Variants of a minibinder against Escherichia coli YbfQ

The starting design was a 65-residue helical minibinder that lay with its second and third helices against the target, the inactive transposase YbfQ from Escherichia coli. All structures and effects described here were predicted by computation, and none was confirmed by experiment.

Target sequence: MELKKLMEHISITPDYRQAWKVVHKLSDILLLTICAVISGAEGWEDIEDFGETHLDFLKQYGDFENGIPVHDTIARVVSQGKIT

Starting design: LLEFRRRFKAAKRAGDFHRGKGIFKSMLETFLAMDEPSEEDRQAFHEALEGFLEFTAEYLNARNS

The two are predicted to dock like this:
């Protein structure tokens, strides 16, 4: 999978106001969610666990220096489809 | 990508998440293999991505309810 190209296309950068409110960018959360769900994740906690297990891989493509977002954050961001 | 878009929407209407996930994976692989996707291709992929994320949220939230 060409994750570099995926990140380029999902980095539809939010307006400046949204960027200042987030610990994790929307594109980073989407990268995690897409990879995890395609790999078989079936719960928000499964997505978080996938991120923790594959942290070194995800760091190659996104900013996860603050770790993996908790599953509640993942669920909120993905369910709204917005950067908050 | 347009062929996949119709099939993805059908899977979503049916509530068939496994099928929809497979279709989206195919759309993703097809789009990423493009050397220079057209504006139409980029818009179709963006629409597919939004639909996939919406479907995923509905699926996973239903399992937590």
């Amino acid at each position: 999978m060409e994750l570099k190209k995926l990140m380029e296309h999902i980095s539809i950068t939010p307006d400046y106001r949204q960027a200042w409110k987030v610990v994790h960018k929307l594109s980073d959360i989407l990268l995690l969610t897409i990879c995890a769900v395609i790999s078989g994740a079936e719960g928000w906690e499964d997505i978080e666990d996938f991120g923790e297990t594959h942290l070194d891989f995800l760091k190659q493509y996104g900013d996860f220096e603050n770790g993996i977002p908790v599953h509640d954050t993942i669920a909120r961001v993905v369910s709204q489809g917005k950067i908050t | 990508l347009l062929e996949f878009r119709r099939r993805f929407k059908a899977a979503k209407r049916a509530g068939d998440f496994h099928r929809g996930k497979g279709i989206f994976k195919s759309m993703l692989e097809t789009f990423l293999a493009m050397d220079e996707p057209s504006e139409e291709d980029r818009q179709a992929f963006h629409e597919a991505l939004e639909g996939f994320l919406e479907f995923t949220a509905e699926y996973l939230n239903a399992r937590n309810s």

From binder helix 2, Phe17 and Lys21 met target Val37, Phe24 and Lys25 met target Ile38, and Leu28, Phe31 and Leu32 covered the target's N-terminal region. Binder helix 3 crossed target Leu6, Ile34, Leu30 and Val37 and ended beside target Glu42, Trp44 and Ser79. Each variant was made from and compared with the template, the best design up to that point. Edits were carried forward only where stated.

Variant 1. F31N, P37Q and L60M altered binder residues that, respectively, rested on target His9, grazed that histidine, and lay against target Glu42, Gly43 and Trp44. With these edits, the binder's predicted hold was essentially unchanged. Met60 also reached target Ile47, but Asn31 and Gln37 made no lasting contact, and hydrogen bonds to target Val37 and Lys5 were lost. Gains and losses may have cancelled.

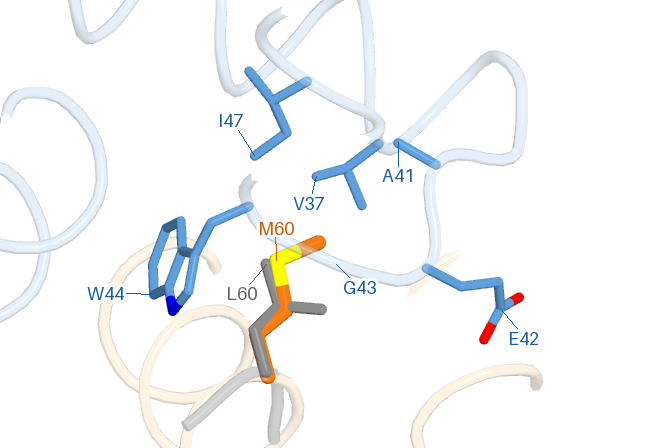
L60M is shown beside target Glu42, Trp44 and Ile47, with the old side chain in gray, the new one in orange and target residues in blue. Only one of the repeated predictions is pictured each time, with dashes for its possible hydrogen bonds; a bond that most other predictions lack is treated as absent in the text.

Variant 2. K21R was paired with L60M. Binder Lys21 had hydrogen-bonded to the backbone of target Val37, and Leu60 had covered target Glu42 to Trp44. The pair slightly stabilized the modelled complex and was carried forward. Arg21 kept the hydrogen bond, added another to the backbone of target Ala41, touched target Gly40 and formed a salt bridge with target Glu42. Met60 added target Ala41 and Ile47. Arginine's branched, positive head plausibly suited this acidic loop and its backbone carbonyls, although this variant did not separate the edits.

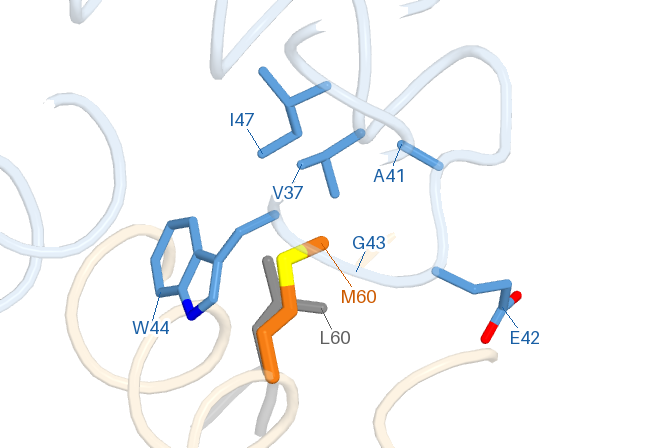
L60M is shown with target Ala41, Glu42, Gly43, Trp44 and Ile47.

Variant 3. R42N replaced a binder helix 3 arginine that only brushed target His9. The interface was predicted to be about as strong as before. Asn42 made the same glancing contact, which suggested that neither side chain contributed much.

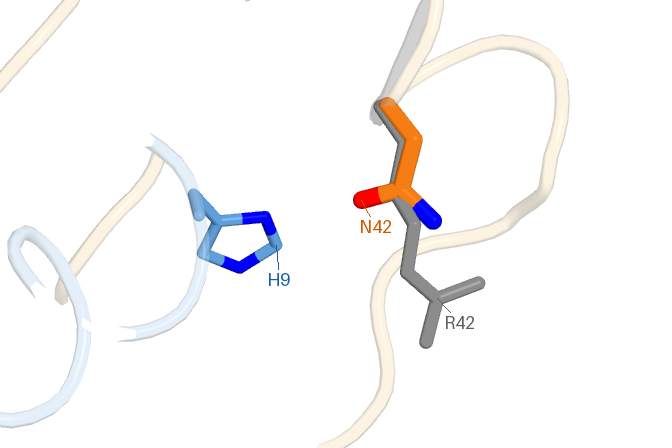
R42N is shown with target His9.

Variant 4. F31L, L49M and S65Q changed the binder's Phe31, on target His9, its Leu49, on target Ile34, and its free C-terminal serine. The prediction placed this variant level with the template. Leu31 retained target His9 and Met49 extended to target Ile10, while binder Leu32 and Phe45 left target Leu6. Nonpolar packing seemed to have been redistributed without net gain.

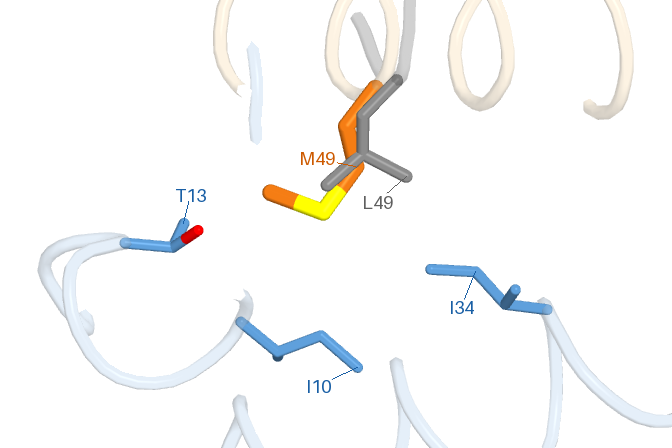
L49M is shown with target Ile10, Thr13 and Ile34.

Variant 5. S65Q alone replaced the binder's terminal serine, which had no stable target contact. The edit was expected to raise affinity slightly and entered the template. Gln65 found no partner either, so the contacts did not explain this small gain, which had not appeared alongside the other edits of variant 4.

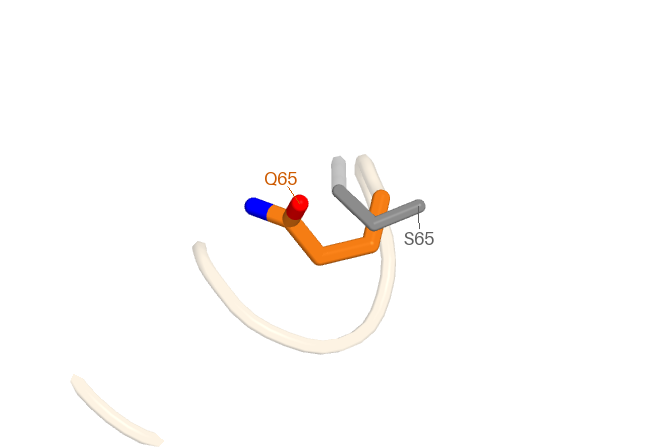
S65Q is shown, with no target residue near enough to be drawn.

Variant 6. R21T, L28V and A33F all fell in binder helix 2, where Arg21 had bridged target Val37 and Glu42, Leu28 had met target Met1, and Ala33 had skimmed target Lys5. Affinity was estimated to be lower than the template's. The binder shifted, Thr21 kept only its packing against target Val37, and Val28 and Phe33 had no stable contacts. Loss of the arginine's polar bonds was a likely contributor, though the other edits may have shared the cost.

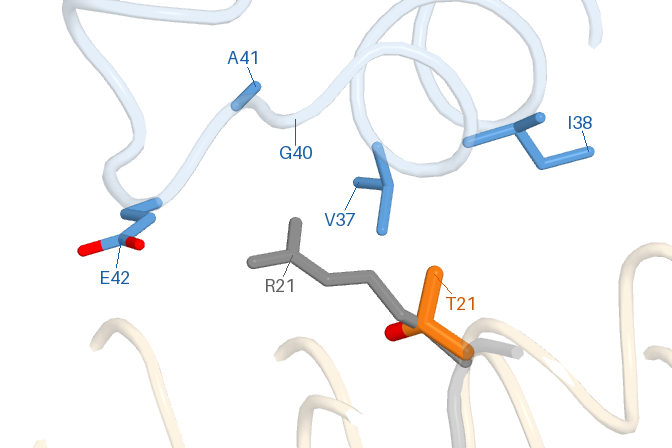
R21T is shown with target Val37, Gly40, Ala41 and Glu42.

Variant 7. L49M and E50H changed neighbours in binder helix 3 that had touched target Ile34 and Ile83, respectively. The computed grip on the target stayed about the same. Met49 remained on target Ile34, whereas His50 lost steady contact. The charged glutamate had perhaps gained little from lying against an isoleucine.

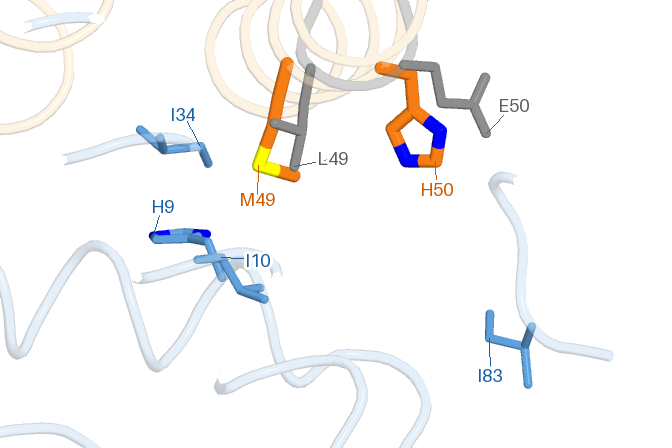
L49M and E50H are shown with target His9, Ile10, Ile34 and Ile83.

Variant 8. R19K and E29M replaced binder Arg19, which had no lasting target contact, and Glu29, which grazed target Met1. They left the modelled complex about as stable as before. Lys19 stayed unengaged and Met29 only brushed target Glu2 and Ile38, so both positions appeared peripheral.

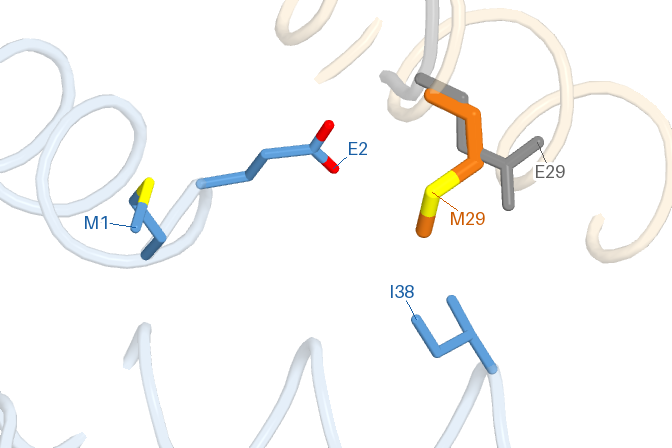
E29M is shown with target Met1, Glu2 and Ile38.

Variant 9. E29F put an aromatic ring in place of the same binder glutamate near target Met1. The prediction left interface strength roughly intact. Phe29 settled against target Met1, but covering a probably mobile chain end may have offered little.

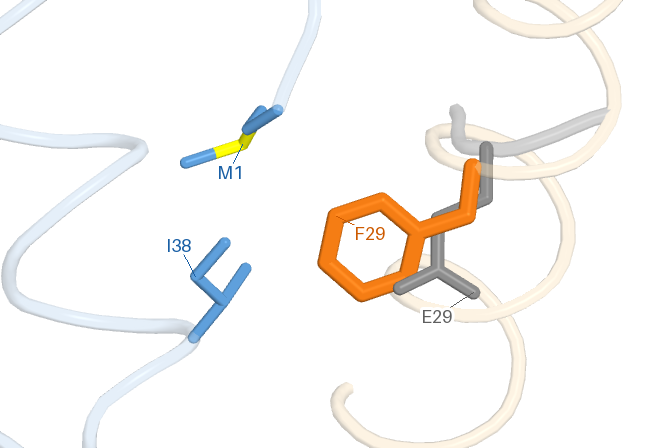
E29F is shown with target Met1 and Ile38.

Variant 10. T56M, A57Y and Y59R clustered late in binder helix 3. There Thr56 had lightly touched target Val37 and Trp44, Ala57 had sat against target Trp44 and Ser79, and Tyr59 had hydrogen-bonded to target Glu42. The calculation placed this variant far below the template. Met56 and Tyr57 reached further, to target Thr33, Val78 and Lys82, but Arg59 made no stable contact, and binder Arg21 lost its salt bridge to target Glu42. The added bulk may have disturbed a close fit around target Trp44, and losing the bonds to the glutamate probably hurt too. No single edit was isolated.

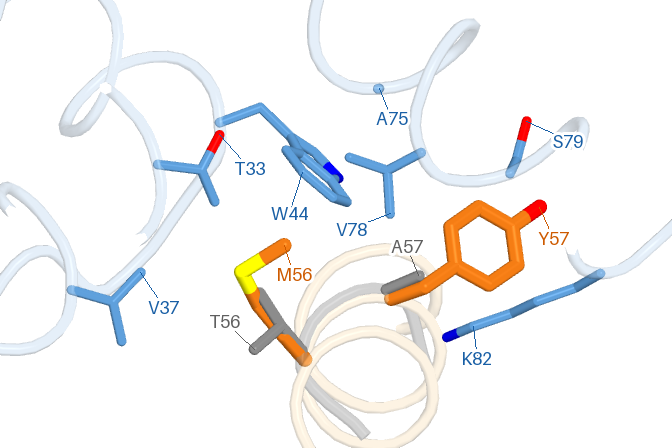
A57Y and T56M are shown with target Thr33, Val37, Trp44, Val78, Ser79 and Lys82.

Variant 11. K25R, E36D and L49M altered the binder's Lys25, on target Ile38, its unengaged loop residue Glu36, and its Leu49, on target Ile34. Together they were expected to lower affinity slightly. Arg25 added a hydrogen bond to the backbone of target Ile38, Met49 reached target Ile10, and Asp36 remained free. These gains may have been outweighed elsewhere, as binder Leu32 lost its backbone hydrogen bond to target Lys5 and binder Ala57 left target Ser79.

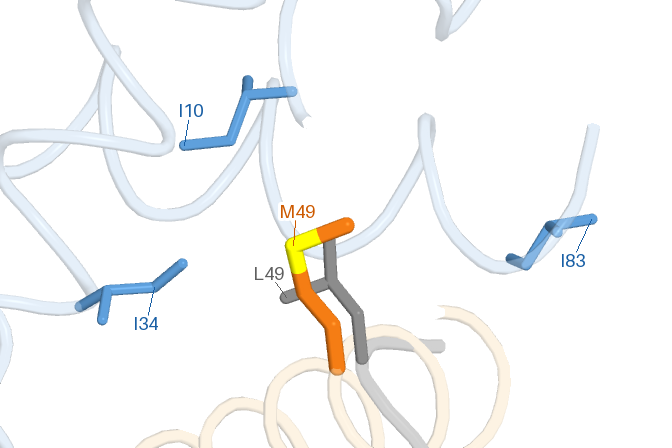
L49M is shown with target Ile10, Ile34 and Ile83.

Variant 12. F17E and L49T introduced polar side chains where the binder had packed against target Val37 and Ile34. Estimated affinity was lower than the template's. Glu17 scarcely reached target Val37, Thr49 met target Ile83 in place of Ile34, and binder Arg21 lost its salt bridge. Polar groups probably covered this nonpolar helix face poorly, although each edit's share was unresolved.

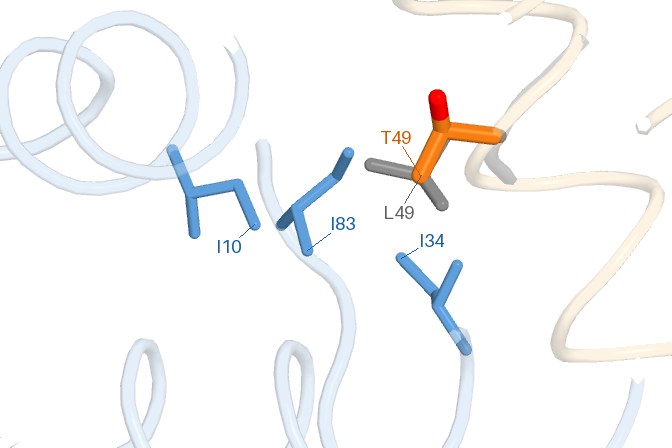
L49T is shown with target Ile10, Ile34 and Ile83.

Variant 13. M60F replaced the binder methionine lying over target Ala41 to Trp44 and Ile47. With this edit, the modelled hold neither tightened nor loosened appreciably. Phe60 kept those partners and added target Val37, while binder Ala57 and Tyr59 lost packing against target Ser79 and Glu42. The site apparently accepted a larger nonpolar group without rewarding it.

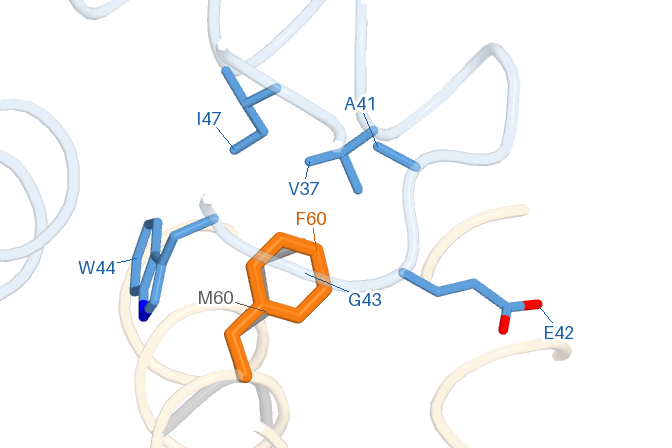
M60F is shown with target Val37, Ala41, Glu42, Trp44 and Ile47.

Variant 14. E29F, D35K and L49M changed the binder's Glu29, at the edge of target Met1, its free loop residue Asp35, and its Leu49, on target Ile34. The predicted stability of the complex was little changed. Phe29 only skimmed target Ile38, Lys35 found no partner, and Met49 added target Ile10. Methionine's longer reach again brought no evident advantage.

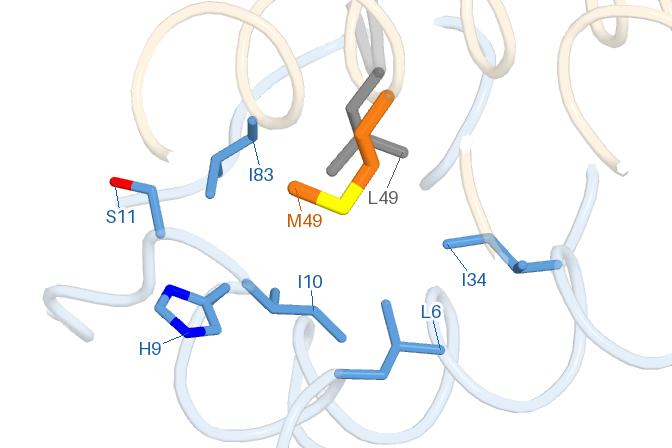
L49M is shown with target Leu6, His9, Ile10, Ile34 and Ile83.

Variant 15. M60L restored the binder's original leucine in place of the methionine spanning target Ala41 to Trp44 and Ile47. The modelled interface remained about as strong. Leu60 gave up target Ala41 and Ile47 but kept Glu42, Gly43 and Trp44, which seemed sufficient. This pointed indirectly to K21R as the main source of the slight gain in variant 2.

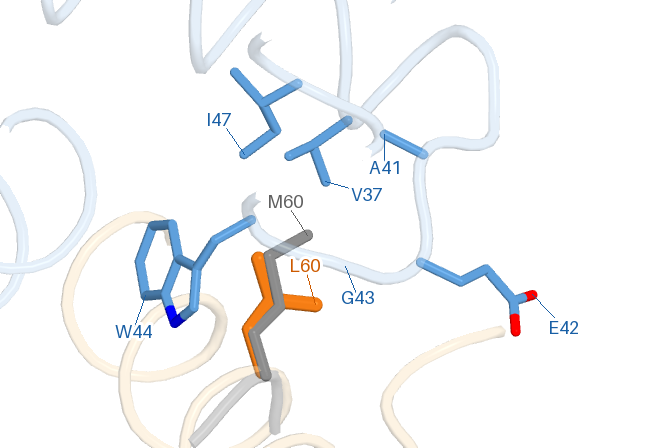
M60L is shown with target Ala41, Glu42, Gly43, Trp44 and Ile47.

Variant 16. K9F, E39K and E50L replaced binder Lys9 and Glu39, neither in steady contact with the target, and binder Glu50, which lay against target Ile83. The prediction placed this variant far above the template, and all three edits were carried forward. Leu50 packed against target Ile83 and Thr84, while Phe9 and Lys39 stayed unengaged. Elsewhere, binder Leu28, Phe31 and Phe45 picked up target Leu6, Lys5 and His9, respectively. Leucine plausibly matched the target's isoleucine better than glutamate or histidine had, but the other edits could have contributed through the binder's fold or charge.

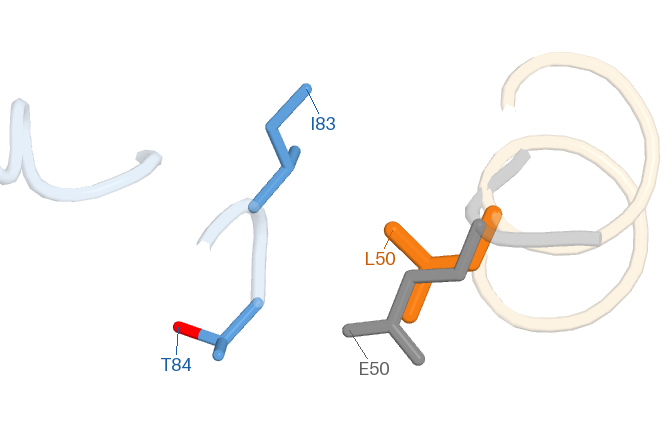
E50L is shown with target Ile83 and Thr84.

Variant 17. F17I exchanged the binder's aromatic ring on target Val37 for a branched aliphatic group. The edit was expected to lower affinity. Ile17 made no lasting target contact. Taken with variant 12, this suggested that the position needed phenylalanine's reach and that nonpolar character alone was insufficient.

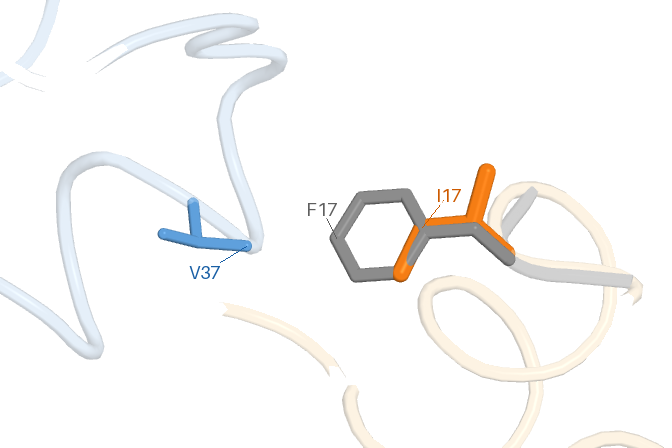
F17I is shown with target Val37.

Variant 18. T56I and M60D changed the binder's Thr56, on target Val37, and its Met60, on target Ala41 to Trp44 and Ile47. Affinity was estimated to be far lower than the template's. The binder could not be placed reliably, so no new contacts could be assigned. A carboxylate near target Trp44 and the acidic Glu42 would probably be unfavorable at a site that had accepted leucine, methionine and phenylalanine, although Ile56 may also have interfered.

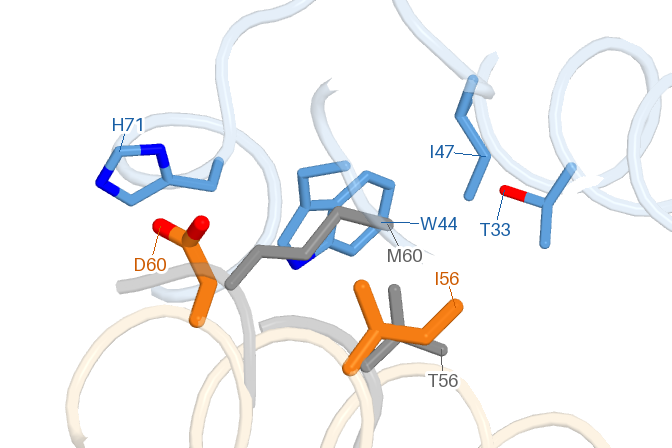
M60D and T56I are shown with target Thr33, Trp44, Ile47 and His71, with the old binder laid onto the new pose.

The best design overall was variant 16, which differed from the start by K9F, K21R, E39K, E50L, L60M and S65Q. It ranked far above the starting design, and its interface was predicted with confidence.

Final design: LLEFRRRFFAAKRAGDFHRGRGIFKSMLETFLAMDEPSKEDRQAFHEALLGFLEFTAEYMNARNQ

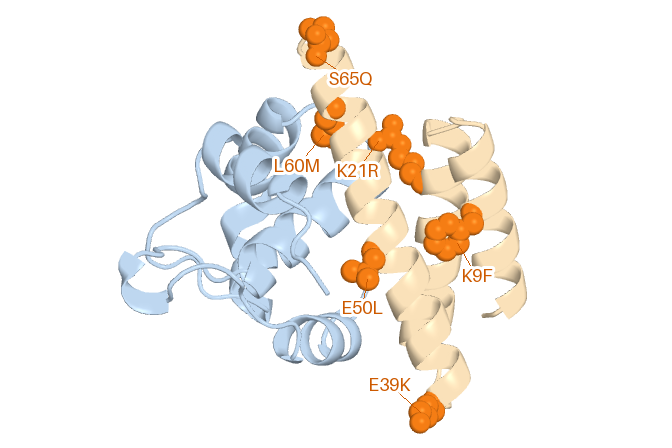
The whole final complex is shown with the target in pale blue, the binder in pale orange and the side chains that differ from the start as orange spheres.

Overall, the predictions favored a nonpolar binder face over target Leu6, Leu30, Ile34 and Val37, supplied by binder Phe17, Leu28, Leu32, Phe45, Leu49, Phe52 and Leu53. They preferred phenylalanine at binder position 17, and accepted leucine or methionine at 49 and leucine, methionine or phenylalanine at 60. Leucine at binder position 50, against target Ile83, was part of the largest gain, though never tested alone. Polar bonds bordered this face: binder Arg21, Tyr59 and Arg63 engaged target Glu42, and binder Asn61 bonded to target Trp44 and Ser79. Edits at the peripheral binder positions 19, 29 and 42 made little difference.

The predictions disfavored replacing the ring at binder position 17 with a shorter side chain. On the evidence of combined edits only, they also argued against short polar residues at binder positions 21 and 49, extra bulk at 56 and 57, loss of the tyrosine at 59, and a negative charge at 60.